Student: The feature that catches my eye on this target, a HicB-like antitoxin, is a phenylalanine where a helix gives way to a loop, with acidic residues nearby. Here are the sequences we start from.
Target: MRQFLVSITKEDDFFIARCPELNVTSQGESLEEAEKNIKEAIELYIESFGVDDLPQKVSKPYITFVEVAHA
Starting nanobody: QVQLVESGGGLVQAGGSLRLSCAASGRTDSIDLMGWFRQAPGKEREIVGAITWSGIATYYADSVRGRVTISRDYAQNTVYLQMNSLKPEDTAVYYCAAFDRSRKKNGKGPDYWDYWGQGTQVTVSS
I'm counting residues sequentially along each chain, not by an antibody scheme. Which phenylalanine is it, and what meets it?

Tutor: It is the target's F49. The binder's framework residues F37 and I47 lie against it, as do Y112 and W113 of CDR3. Further along the helix, target L44 meets D32 and L33 of CDR1 and F99 and R101 of CDR3, and R101 also forms a salt bridge with target E47. CDR2 runs along a target strand, from N23 to Q27. All of these structures, and every binding outcome we discuss, are computed rather than measured, so experiments could disagree.

Student: Let me begin in CDR3. The binder's G109 has no side chain and only light contact with target S48, F49 and D53. What does G109L do?

Tutor: This mutant is predicted to bind far worse, so the starting design remains the best design so far. L109 has no reliably modelled position at the interface. Leucine is much bulkier than glycine, so the loop may not have room for it here, though the contacts can't confirm that.

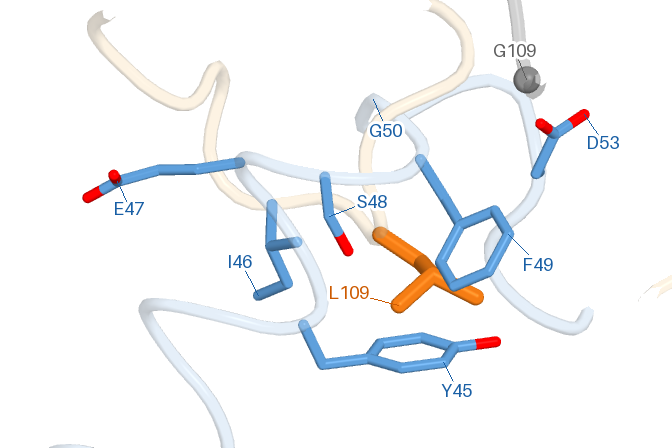
G109L laid onto the earlier design's pose, with the old side chain gray, the new one orange and target residues Y45, I46, E47, S48, F49, G50 and D53 blue. The close-ups each come from a single predicted structure, whose polar contacts are dashed; the discussion ignores those that don't recur across predictions.

Student: Next is CDR2, where the binder's A57 sits against target S26. What happens with A57S?

Tutor: A57S is predicted to boost binding, and it becomes the best design so far. S57 keeps the contact with target S26 and adds a hydrogen bond to it. The likely reason is polarity: a small hydroxyl suits a serine neighbor better than a plain methyl does.

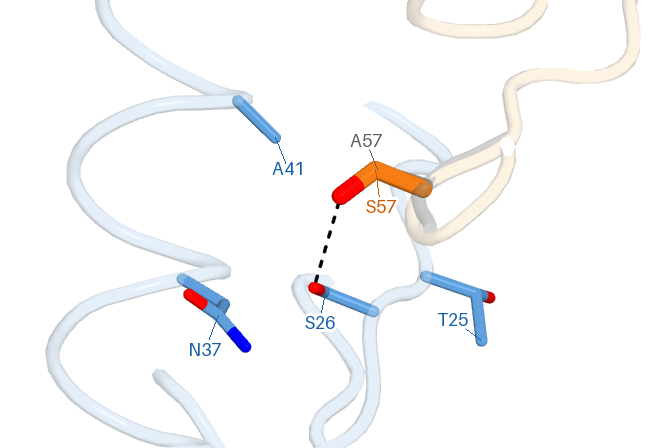
A57S beside target residues T25, S26, N37 and A41.

Student: Back to CDR3. The binder's F99 lies against target E47 and S48. How does F99V fare?

Tutor: Binding is predicted to diminish, so the A57S design is kept. V99 holds no steady contact with the target, and R101 loses both its contact with L44 and its salt bridge with E47. Y59 and Y112 pick up some new contacts, but not enough to compensate in the prediction. Valine is smaller than phenylalanine and not aromatic, so it probably can't cover the same surface.

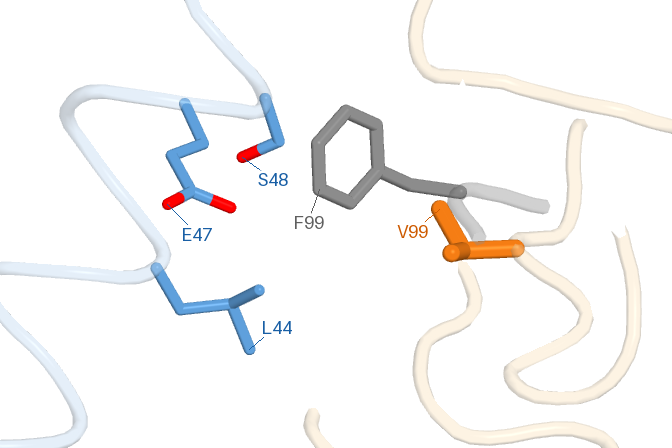
F99V beside target residues L44, E47 and S48.

Student: In CDR1, the binder's D32 touches target L44. An acid beside a leucine looks like an odd match. What about D32Y?

Tutor: D32Y is predicted to bind far worse and isn't carried forward. Y32 has no dependable placement, so there are no new contacts to interpret. Tyrosine's extra bulk may be hard to fit here, but that is only a guess.

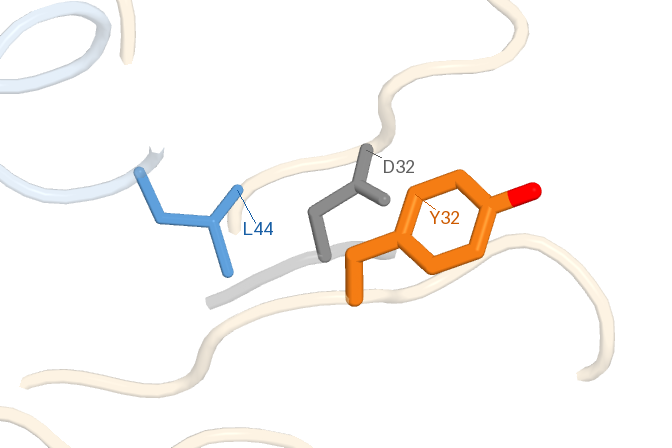
D32Y beside target residue L44.

Student: The binder's R101, in CDR3, contacts target L44 and has that salt bridge with E47. What does R101H change?

Tutor: The mutant is expected to bind worse, and the best design so far stays as it was. H101 makes only marginal contact with L44 and E47, and the salt bridge is gone. Histidine is shorter than arginine and less reliably charged, which probably makes it a weaker partner for an acid.

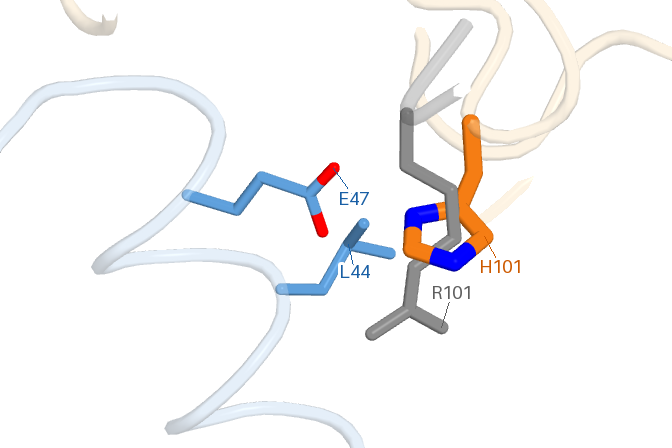
R101H beside target residues L44 and E47.

Student: S57 now hydrogen-bonds to target S26. Could an acid do the same job, as in S57D?

Tutor: The prediction is much worse binding, so S57 stays. D57 isn't placed with any confidence, and the serine's contacts can't be counted on. One plausible reason is charge: the target residues at this site include several acids and no basic partner for an aspartate.

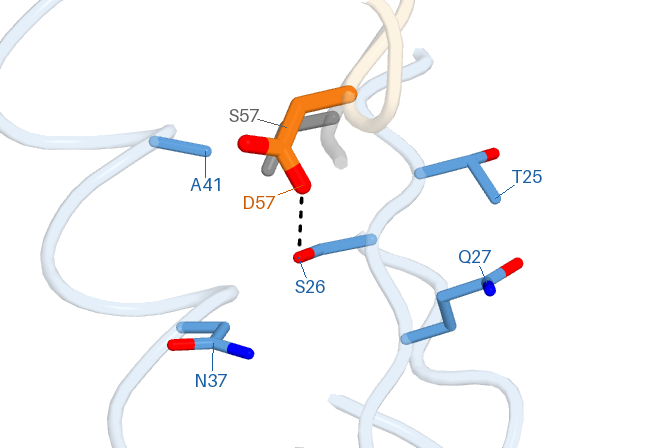
S57D beside target residues T25, S26, Q27, N37 and A41.

Student: The binder's Y112, in CDR3, lies across target S48, F49 and G50. What if it becomes arginine, Y112R?

Tutor: Y112R is predicted to bind better and becomes the best design so far, alongside A57S. R112 keeps all three contacts, and its side chain adds a hydrogen bond to the backbone of target E47. Nearby, K108 gains a salt bridge with target D52, and G109 gains a backbone-to-backbone hydrogen bond with F49. A positive charge probably suits this acid-rich stretch, though the mutation's own effect can't be separated from those neighboring gains.

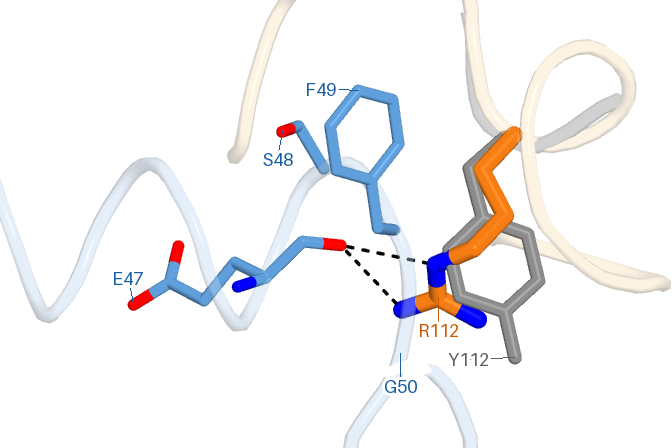
Y112R beside target residues E47, S48, F49 and G50.

Student: Next door, the side chain of the binder's W113 hydrogen-bonds to the backbone of target S48 and rests against that residue. What does W113Y do?

Tutor: It is predicted to diminish binding, so W113 is retained. Y113 still touches S48 and still hydrogen-bonds to it, but no longer to its backbone. F99 even gains contact with L44. Tyrosine is a smaller aromatic than tryptophan, and that lost size may be what costs it.

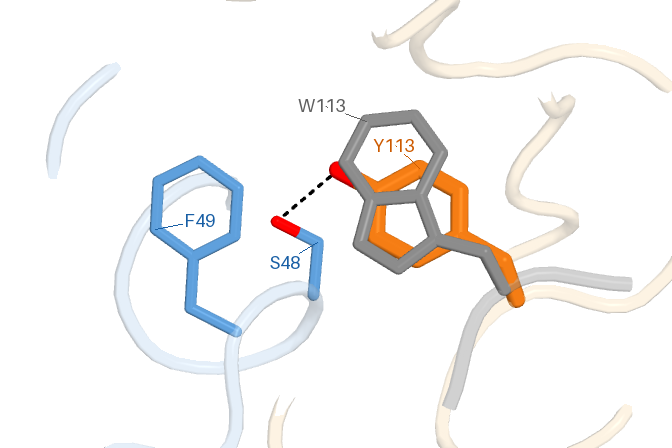
W113Y beside target residues S48 and F49.

Student: K108, also in CDR3, now has the salt bridge with target D52. Does K108N matter?

Tutor: Hardly at all: predicted binding is about the same, and the mutation isn't adopted. N108 only grazes F49, G50, D52 and D53, and the salt bridge is lost. That pairing therefore seems to add little, perhaps because it lies at the margin of the contact area.

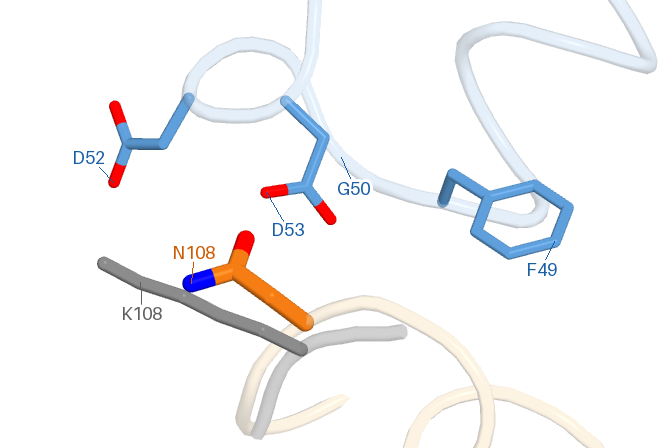
K108N beside target residues F49, G50, D52 and D53.

Student: In CDR2, the binder's T58 pairs backbone to backbone with target T25. What about T58V?

Tutor: No real change in binding is predicted, so T58 stays. V58 keeps the same backbone hydrogen bond, which doesn't depend directly on the side chain. K108 loses its contacts with D52, with no clear predicted cost.

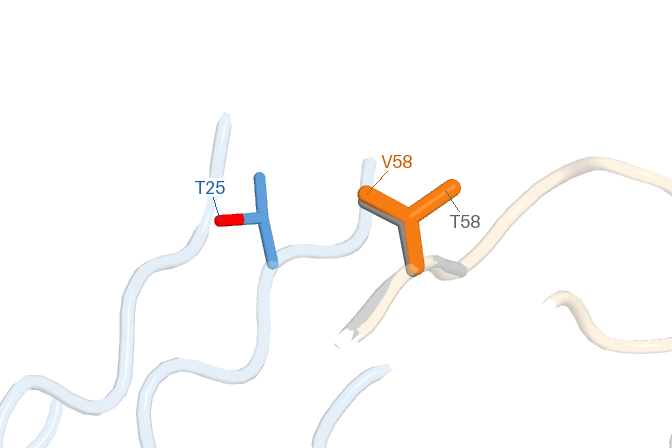
T58V beside target residue T25.

Student: The binder's L33, in CDR1, sits against target L44. Would a much larger side chain, L33W, change the picture?

Tutor: The mutant is predicted to bind about as well as the best design so far, which isn't replaced. W33 still meets L44. Elsewhere, I56 gains a backbone hydrogen bond with Q27, F99 reaches L44, and R101 forms a salt bridge with E43, while K108 loses contact with D52. Those gains don't show up as stronger predicted binding, and the contacts don't say why.

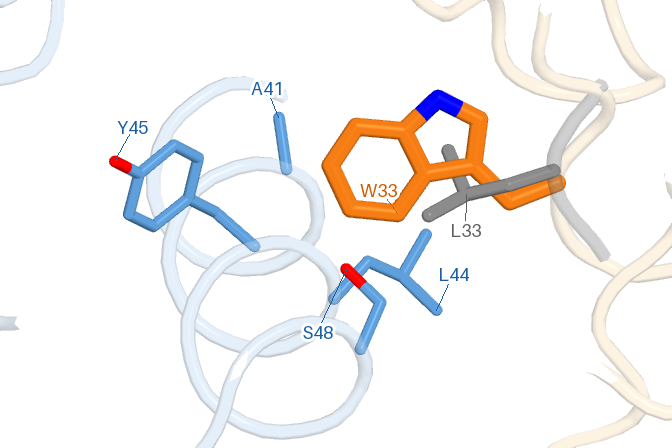
L33W beside target residues A41, L44, Y45 and S48.

Student: Let's return to R101, with its L44 contact and its salt bridge to E47. What does R101Y do?

Tutor: R101Y is predicted to bind worse, so the arginine stays. Y101 touches both L44 and E47 but can't form the salt bridge. R112 makes one with E47 instead, and D32 gains contact with L44, yet the prediction still falls. An aromatic ring doesn't seem to replace a positive charge at this position.

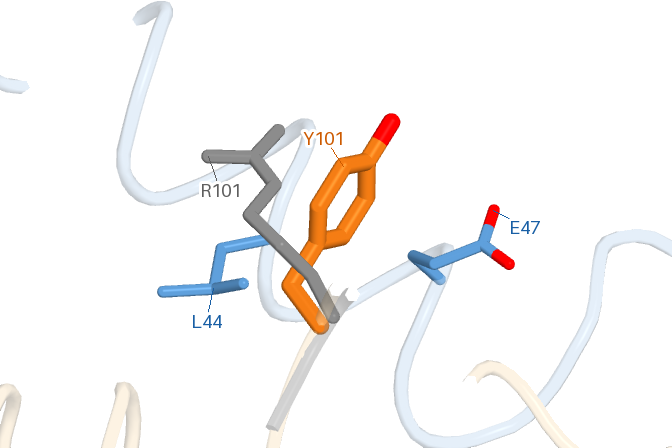
R101Y beside target residues L44 and E47.

Student: And F99, against target E47 and S48: what if it becomes an acid, F99D?

Tutor: Binding is predicted to drop sharply, and F99 is kept. D99 does form a hydrogen bond to S48, but its contact with E47 is gone, and R101 loses both L44 and the salt bridge. Putting a negative charge near the target's E47 is probably unfavorable, and the aromatic surface is lost as well.

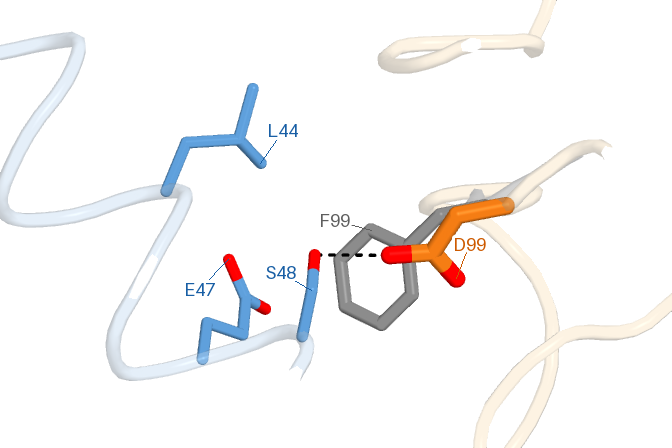
F99D beside target residues L44, E47 and S48.

Student: What about a small polar residue in place of the arginine, R101T?

Tutor: This one, too, is predicted to bind worse and is left out. T101 still touches E47 but loses L44 and the salt bridge. Threonine is short and uncharged, so it can't offer what arginine does. Y60 gains a backbone hydrogen bond to N23, without rescuing the prediction.

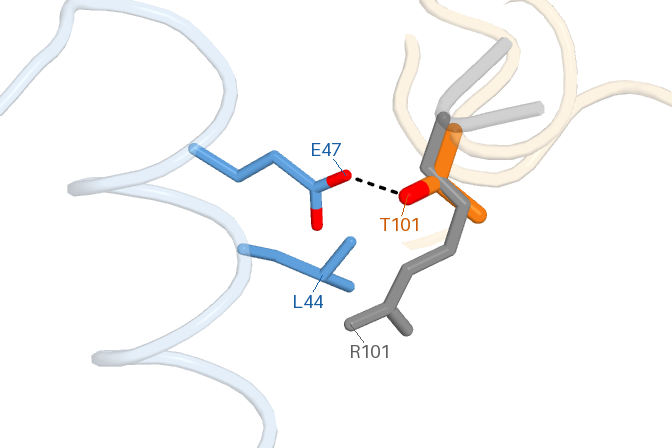
R101T beside target residues L44 and E47.

Student: T58 has been tried as valine. What does an aromatic do there, in T58Y?

Tutor: Predicted binding is essentially unchanged, so T58 remains. Y58 keeps the backbone bond with target T25 and adds side-chain contact with it. Around it the contacts reshuffle: Y59 gains F49 but loses L22 and N23, and D62 loses its hydrogen bond to N23. Gains and losses may simply cancel.

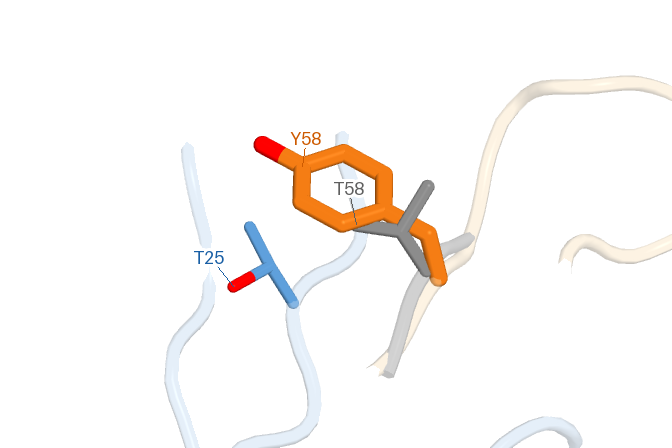
T58Y beside target residue T25.

Student: G109L was tried on the starting design. Now A57S and Y112R are in place, and G109 has a backbone hydrogen bond with target F49. What does G109L do here?

Tutor: This time it is predicted to boost binding, and it joins the best design so far. L109 gives up the backbone bond but lies against F49, and Y59 gains contact with F49 too. K108 loses its salt bridge with D52. A greasy side chain plausibly suits the phenylalanine. The reversal suggests that the surroundings decide whether leucine fits, but the predictions don't show which earlier mutation makes the difference.

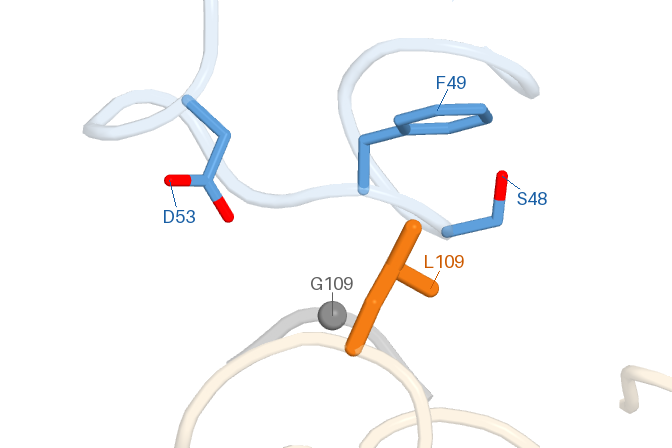
G109L beside target residues S48, F49 and D53, in the design that carries A57S and Y112R.

Student: F99 once more, against target E47 and S48. Leucine is greasy and larger than valine, so how does F99L do?

Tutor: F99L is predicted to bind far worse, and F99 stays. L99 keeps S48 but loses E47, and R101 again loses L44 and its salt bridge. Leucine lacks the aromatic ring, as valine and aspartate do. Why it should fall further than valine isn't clear from the contacts, and the two were tried in different designs.

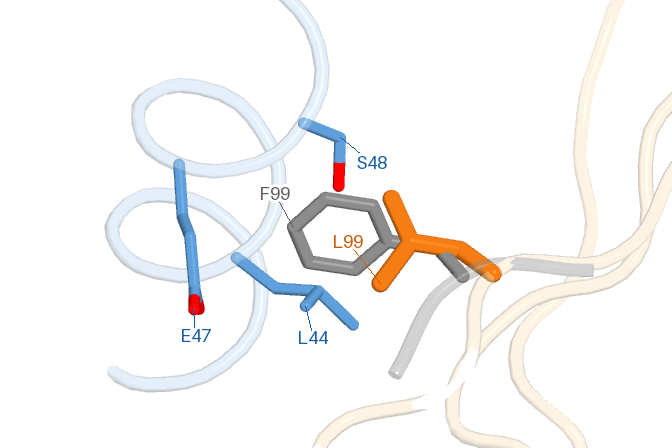
F99L beside target residues L44, E47 and S48.

Student: Where does that leave us?

Tutor: The overall best design carries A57S, Y112R and G109L. It is predicted to bind far better than the starting nanobody, with moderate confidence in its modelled interface.
Final nanobody: QVQLVESGGGLVQAGGSLRLSCAASGRTDSIDLMGWFRQAPGKEREIVGAITWSGISTYYADSVRGRVTISRDYAQNTVYLQMNSLKPEDTAVYYCAAFDRSRKKNGKLPDRWDYWGQGTQVTVSS

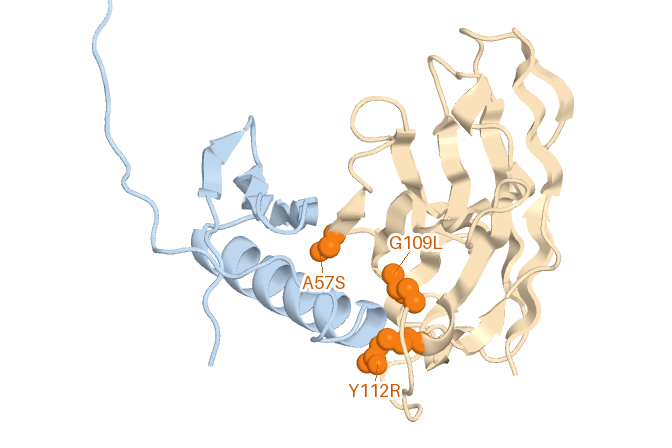
The whole final complex, with the target pale blue, the binder pale orange and the side chains that differ from the start shown as orange spheres.

Student: So what does this target want from a binder?

Tutor: The predictions favor a CDR3 that combines aromatic surface with positive charge along the helix end. Position 99 wants phenylalanine: valine, leucine and aspartate all fall short, and each comes with the loss of R101's salt bridge. Position 101 wants arginine, to pair with target E47, since histidine, tyrosine and threonine are all predicted to be worse. Position 113 favors tryptophan over tyrosine, and 112 favors arginine over tyrosine, though neighboring contacts shift along with that gain.

Against F49, leucine at 109 is favored only in the later design, so it is worth retesting a rejected mutation once its surroundings change. In CDR2, position 57 wants a small polar side chain such as serine, not an acid. Position 58 tolerates valine or tyrosine while its backbone pairing with target T25 holds. In CDR1, L33 can become tryptophan without clear gain or loss, whereas tyrosine at 32 is best avoided. The salt bridge from K108 to D52 looks dispensable.

Above all, be wary of adding negative charge: both acids tried, at 57 and 99, are predicted to be much worse on a site already rich in acids.